An arginine on a helix of a flowering plant's dynein light chain is the landmark of this target site: the starting nanobody hydrogen-bonds to it through the backbone of its CDR3 loop.

Target sequence: MVVEARKSVSHVETNLASVVAFLQVKVMVADMPGFMQVHAFRCARRTYDSLEKFSSKHMAYNMKKEFDKVYGPAWHCIVGSNFGSFVTHATGCFLYFSMEKLYILLFKTKVQKATD

Starting nanobody: EVQLQASGGGFVQPGGSLRLSCAASGYTVSGYTMGWFRQAPGKEREFVSAIYGRRSSSTYYADSVKGRFTISRDNSKNTVYLQMNSLRAEDTATYYCAPIRPTLYSPYPFTVDYWGQGTQVTVSS

The two are predicted to dock like this:
């Protein structure tokens, strides 16, 4: 059993540029606060590295579920190597980035709210 | 049981080269992002290099070693390597390998859950 310890490697303050470089991410389009972008990149890297068999559907599911959990529904995620897309999204809730030759589209829509 | 064995250290003159090996038992190195780290006497342990998980050979290097060190992985031998060229006195340290994971909620960019034994590298004329 690996001994679990909360030990970070080298004390580098988390910021968007450092995370992008370390996680090997390339941002194409972002309308999203920096802390949410960092969260998405970490989730993508962790999911990708932990999969025994590659599954873009499983990655998309995991990212959507994490964002629904933390930021509330309704998030949508598309993962693939080649796709076209047009979407409508809530302000501040859109991210399109690549990692490991995959393109990841993550965005939120408002669901069935009459008062917004 | 998981074991990480870093080896290949030794004494070398400035400008010389060494190749470190990290053999794992009890898990598959290709299933993790693997990193090399070092600690000089009286200093904090610092990041050196990483090679990313299963489907990629993407690599990342600390600025202090970029262009001189090369991390690699041989999945058939379940081993990660660090080729160290153009060694300098400041590279003197105990070198460790470890699996790393990105953090989701921490201020730090990643977490190391387990440290194996290190191997000593001494660069001296």
């Amino acid at each position: 059993m690996v001994v679990e310890a909360r030990k970070s490697v080298s004390h580098v303050e988390t910021n968007l540029a450092s995370v992008v470089a370390f996680l090997q991410v390339k941002v194409m389009v972002a309308d999203m606060p920096g802390f949410m972008q960092v969260h998405a990149f970490r989730c993508a890297r962790r999911t990708y590295d932990s999969l025994e068999k590659f599954s873009s559907k499983h990655m998309a599911y995991n990212m959507k579920k994490e964002f629904d959990k933390v930021y509330g529904p309704a998030w949508h995620c598309i993962v693939g190597s080649n796709f076209g897309s047009f979407v409508t999204h809530a302000t501040g809730c859109f991210l399109y980035f690549s990692m490991e030759k995959l393109y990841i589209l993550l965005f939120k829509t408002k669901v069935q709210k009459a008062t917004d | 049981e998981v074991q990480l064995q870093a080896s290949g250290g030794g004494f070398v003159q400035p400008g010389g080269s060494l190749r470190l090996s990290c053999a794992a038992s009890g898990y598959t190195v290709s299933g993790y992002t693997m990193g090399w780290f070092r600690q000089a006497p009286g200093k904090e342990r610092e990041f050196v290099s990483a090679i990313y998980g299963r489907r990629s050979s993407s690599t990342y290097y600390a600025d202090s070693v970029k262009g001189r060190f090369t991390i690699s992985r041989d999945n058939s031998k379940n081993t990660v390597y660090l080729q160290m060229n153009s060694l300098r006195a400041e590279d003197t340290a105990t070198y460790y390998c470890a699996p790393i994971r990105p953090t989701l909620y921490s201020p730090y960019p990643f977490t190391v859950d387990y440290w194996g034994q290190g191997t000593q590298v001494t660069v001296s004329s």

Nothing here is measured: the structures are predicted, and each effect on binding is computed from a model's assessment of the interface. Residues are numbered sequentially along each chain, without an antibody scheme. Each step makes one replacement in the incumbent, the best binder so far, and is compared with it.

## Step 1: Position 52

What does Y to L at position 52 do? This CDR2 tyrosine hydrogen-bonds to the backbone of target F22 and rests against target Q24 and R45.

The variant ranks worse and is dropped. It cannot be placed reliably on the target, perhaps because leucine lacks both the ring and the hydroxyl.

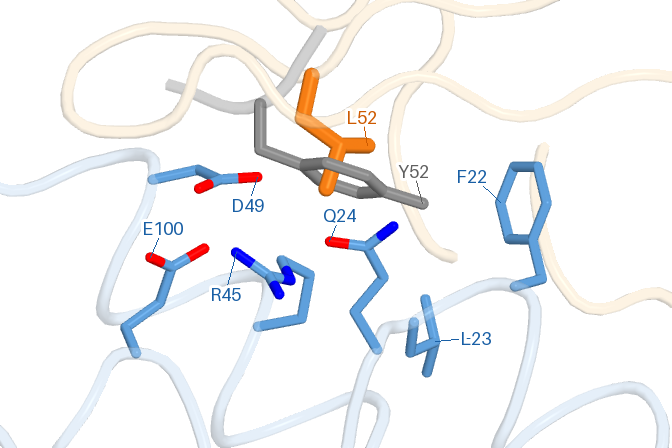
Y to L at position 52, with the old side chain gray, the new one orange and target residues, including F22, Q24 and R45, blue. Only one of the repeated predictions is pictured each time, with dashes for its possible hydrogen bonds; the text counts only contacts that most of the models share.

## Step 2: Position 105

In CDR3, Y105 touches target E66 and hydrogen-bonds to it. How does Y to S at position 105 fare?

It is predicted to destabilize the complex, and the binding geometry becomes uncertain. Serine keeps a hydroxyl but is probably too short to reach the glutamate.

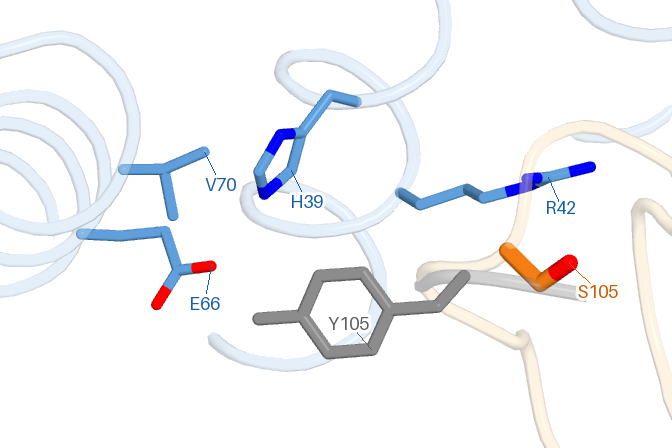
Y to S at position 105, with target H39, R42, E66 and V70.

## Step 3: Position 105 again

What about Y to W at position 105, giving this partner of target E66 a larger ring?

The modelled interaction gets weaker, with no dependable pose, so tyrosine stays. Together, the two replacements suggest that the position needs a hydroxyl held at the end of a ring.

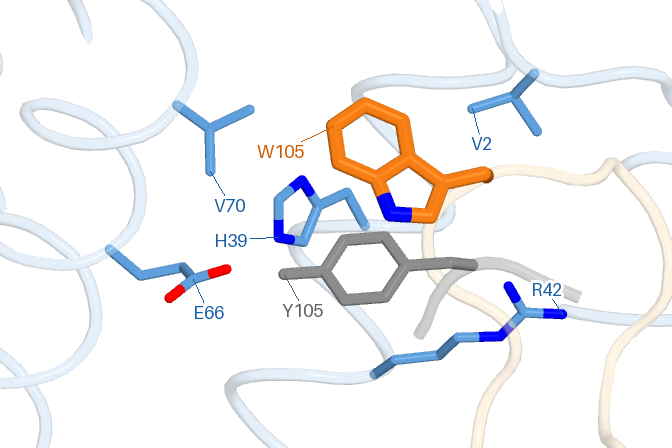
Y to W at position 105, with target H39, R42, E66 and V70.

## Step 4: Position 107

Binder P107 only grazes target E13, T14 and R42. What follows from P to F at position 107?

The replacement is predicted to be harmful. No clear arrangement emerges; proline may matter more for shaping CDR3 than for what it touches.

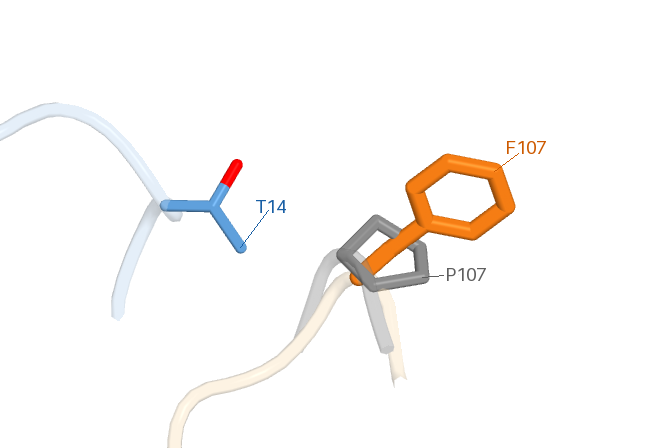
P to F at position 107, with target T14.

## Step 5: Position 104

What comes of L to W at position 104, where the CDR3 leucine lies against target R42, C43 and R46?

This variant is predicted to bind more weakly, and its placement is unresolved. Tryptophan may be too bulky to sit so close to the helix.

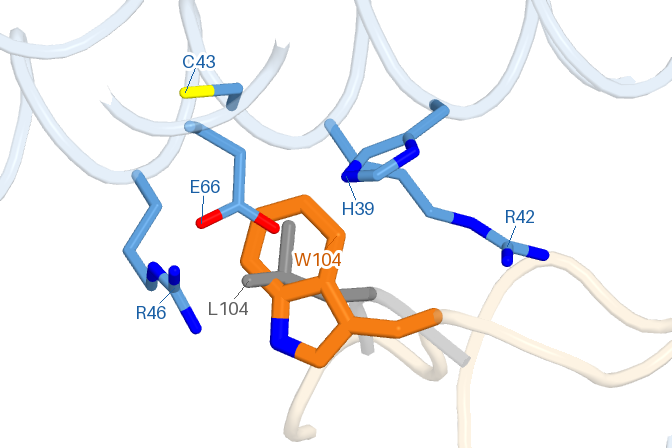
L to W at position 104, with target H39, R42, C43, R46 and E66.

## Step 6: Position 109

In CDR3, P109 brushes target V12, T14, F22 and R42. How does P to T at position 109 compare?

It ranks worse, leaving no trustworthy contacts to inspect. Threonine plausibly gives up proline's rigidity while offering little to the nonpolar valine and phenylalanine.

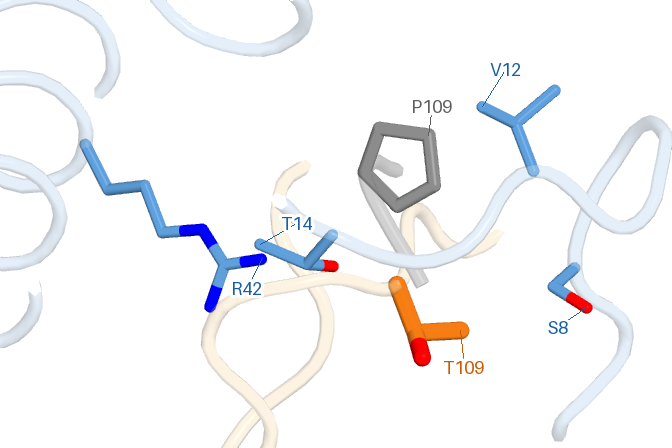
P to T at position 109, overlaid on the earlier design's pose, with target S8, V12, T14 and R42.

## Step 7: Position 54

What happens with R to N at position 54? This CDR2 arginine hydrogen-bonds to the backbone of target L51 and leans on target E52.

The modelled interaction weakens, so the starting nanobody remains the incumbent. The pose is uncertain, but a shorter, neutral side chain probably loses both reach and attraction to the glutamate.

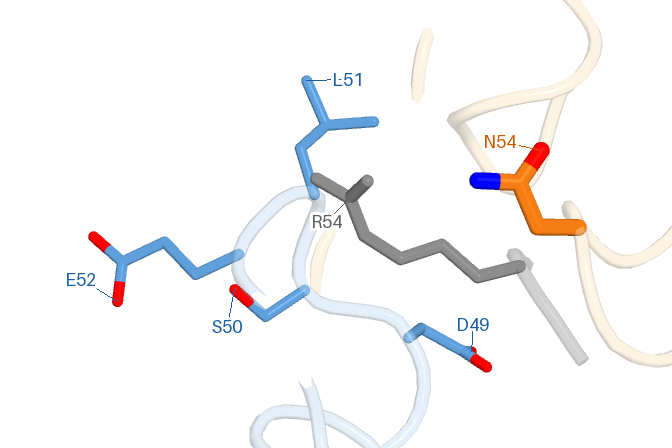
R to N at position 54, with target D49, S50, L51 and E52.

## Step 8: Position 106

The backbone of binder S106 hydrogen-bonds to target R42. What does S to G at position 106 bring?

It is predicted to stabilize the complex greatly, and the variant becomes the incumbent. Glycine keeps the bond, while binder T103 and the backbone of binder Y105 gain hydrogen bonds to the same arginine. Binder R101 is no longer near the like charge of target R46, though binder R54 loses its packing against target E52. Glycine's flexibility likely lets the loop close around target R42.

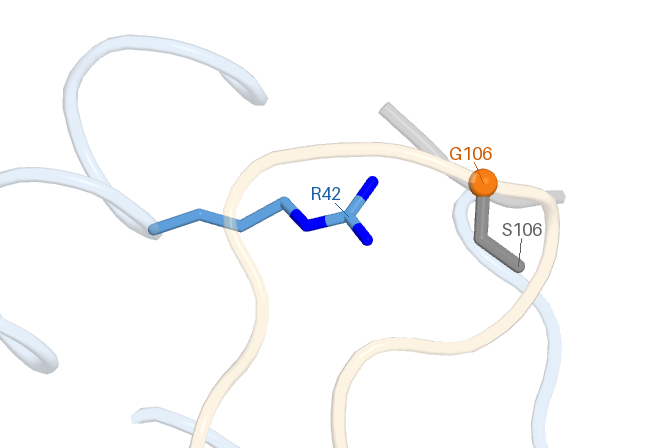
S to G at position 106, with target R42.

## Step 9: Position 107 again

Binder P107 now shares a backbone-to-backbone hydrogen bond with target T14. What is the effect of P to L at position 107?

The variant ranks far worse and has no reliable pose. Since phenylalanine also fared poorly, proline's constraint on the backbone seems more useful here than hydrophobic bulk.

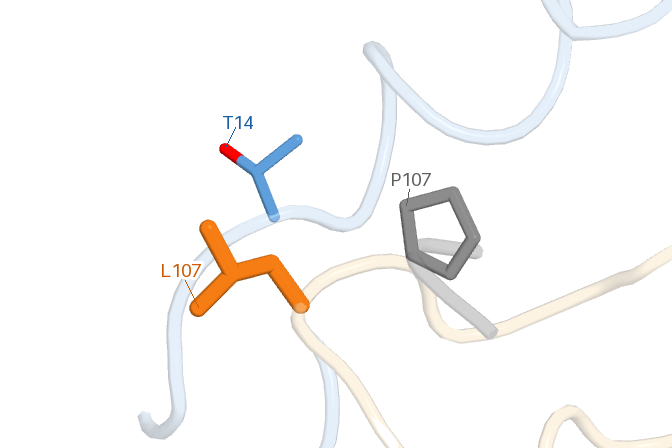
P to L at position 107, with target T14.

## Step 10: Position 106 again

How does G to Q at position 106 turn out, given glycine's backbone bond to target R42?

Predicted binding is weaker, so glycine stays. Glutamine preserves that bond and binder R54 regains target E52, but the bonds that binder T103 and Y105 gained in step 8 disappear. As with serine, a side chain appears to hinder the loop's closer fit.

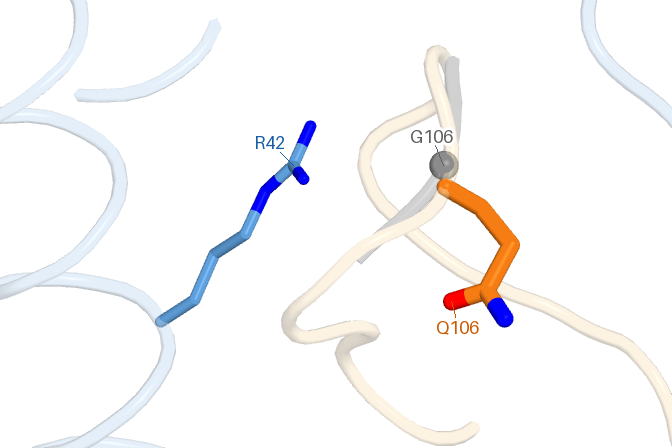
G to Q at position 106, with target R42.

## Step 11: Position 110

In CDR3, F110 nestles against target V9, V12 and F22. What does F to N at position 110 do?

It is predicted to be very harmful. The binder's placement becomes unclear, probably because a small polar amide cannot cover this hydrophobic patch.

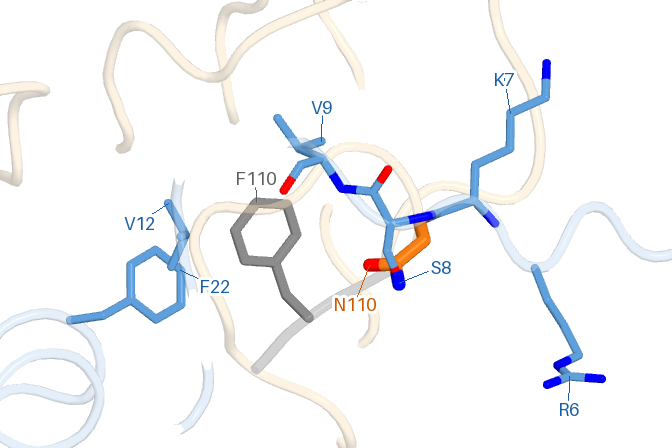
F to N at position 110, overlaid on the earlier design's pose, with target residues including V9, V12 and F22.

## Step 12: Position 33

In the incumbent's CDR1, T33 hardly reaches target D49. What results from T to N at position 33?

The ranking is about the same, and threonine is kept. Asparagine hydrogen-bonds to target D49, binder E46 bonds to target H11, and binder P109 meets target E13, while binder Y52 loses target Q24. The new polar bonds may merely repay the cost of displacing water.

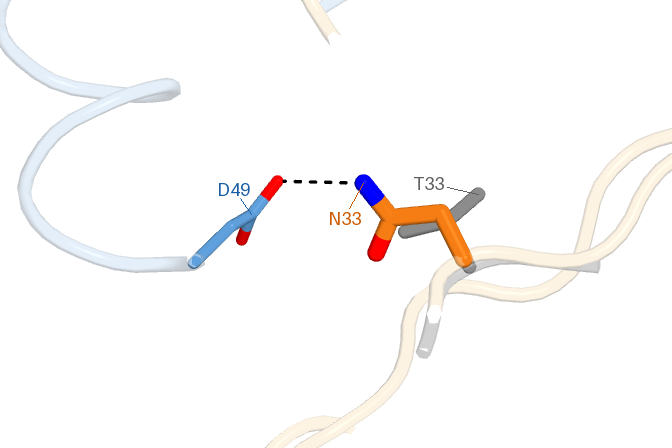
T to N at position 33, with target D49.

## Step 13: Position 109 again

Binder P109 now sits against target V12 and F22. How does P to L at position 109 fare?

The modelled interaction gets stronger, and leucine is carried forward. It keeps both partners and adds target T14, V19 and R42, although binder R54 stops packing against target L51. Leucine likely fills a largely nonpolar space that suits the shorter, polar threonine poorly, though threonine was tried before G106 was present.

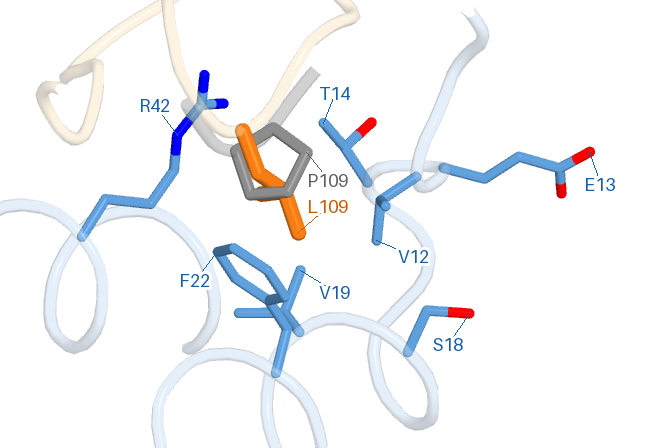
P to L at position 109, with target V12, T14, V19, F22 and R42.

## Step 14: Position 114

What follows from Y to H at position 114, where the CDR3 tyrosine just skims target V3 and A5?

The replacement is predicted to be harmless but brings no gain, so the incumbent stands. Histidine makes no consistent target contact, suggesting that this position is peripheral.

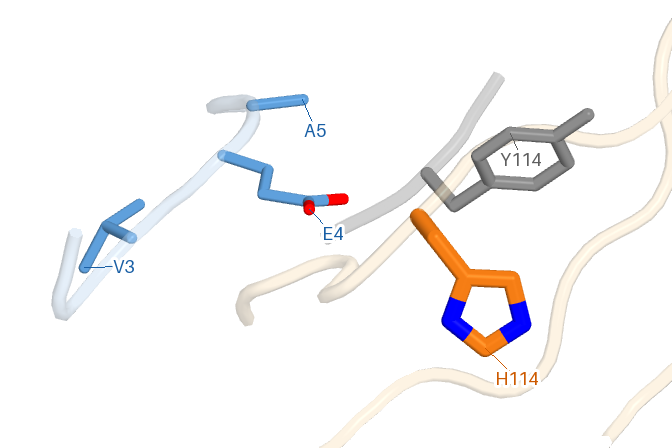
Y to H at position 114, with target V3, E4 and A5.

## Step 15: Position 102

In CDR3, P102 rests on target R45. What happens with P to F at position 102?

The variant is predicted to bind much more tightly and becomes the incumbent. Phenylalanine touches target F22, L23, R45, R46 and D49. Binder T33 also gains a hydrogen bond to target D49, and binder E46 meets target H11. The ring probably fills a gap between helices, lined by hydrophobic residues and the arginines' nonpolar stems.

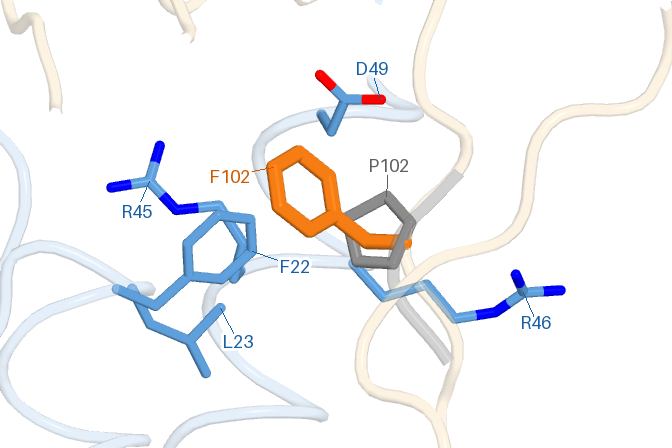
P to F at position 102, with target F22, L23, R45, R46 and D49.

## What this target favors

The best design combines S to G at position 106, P to L at position 109 and P to F at position 102. It ranks far better than the start, and its interface is predicted with confidence.

Final nanobody: EVQLQASGGGFVQPGGSLRLSCAASGYTVSGYTMGWFRQAPGKEREFVSAIYGRRSSSTYYADSVKGRFTISRDNSKNTVYLQMNSLRAEDTATYYCAPIRFTLYGPYLFTVDYWGQGTQVTVSS

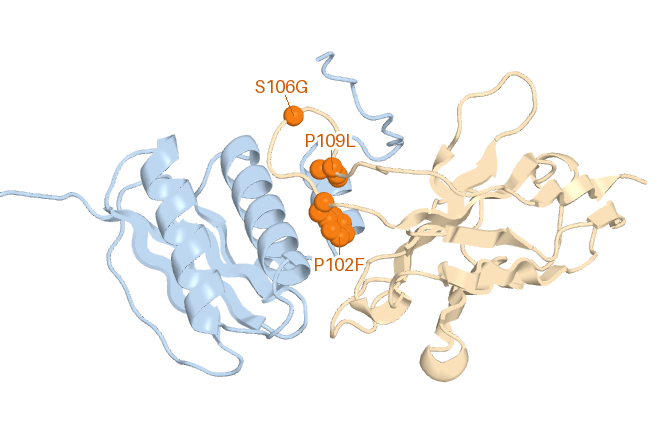
The whole final complex, with the target pale blue, the binder pale orange and side chains that differ from the start as orange spheres.

The predictions favor a CDR3 that wraps target R42 in hydrogen bonds, with glycine at binder position 106 and proline at 107. They also favor large hydrophobic side chains around target F22, supplied by binder F102, L109 and F110. Elsewhere on the binder, they favor keeping L104 against the helix, Y105 for its bond to target E66, and Y52 and R54 for their bonds to the target backbone.

They argue against serine or glutamine at 106, extra bulk at 104 or 107, and small polar residues at 109 or 110. Positions 33 and 114 tolerate the replacements tried, and an added hydrogen bond does not by itself mean tighter predicted binding.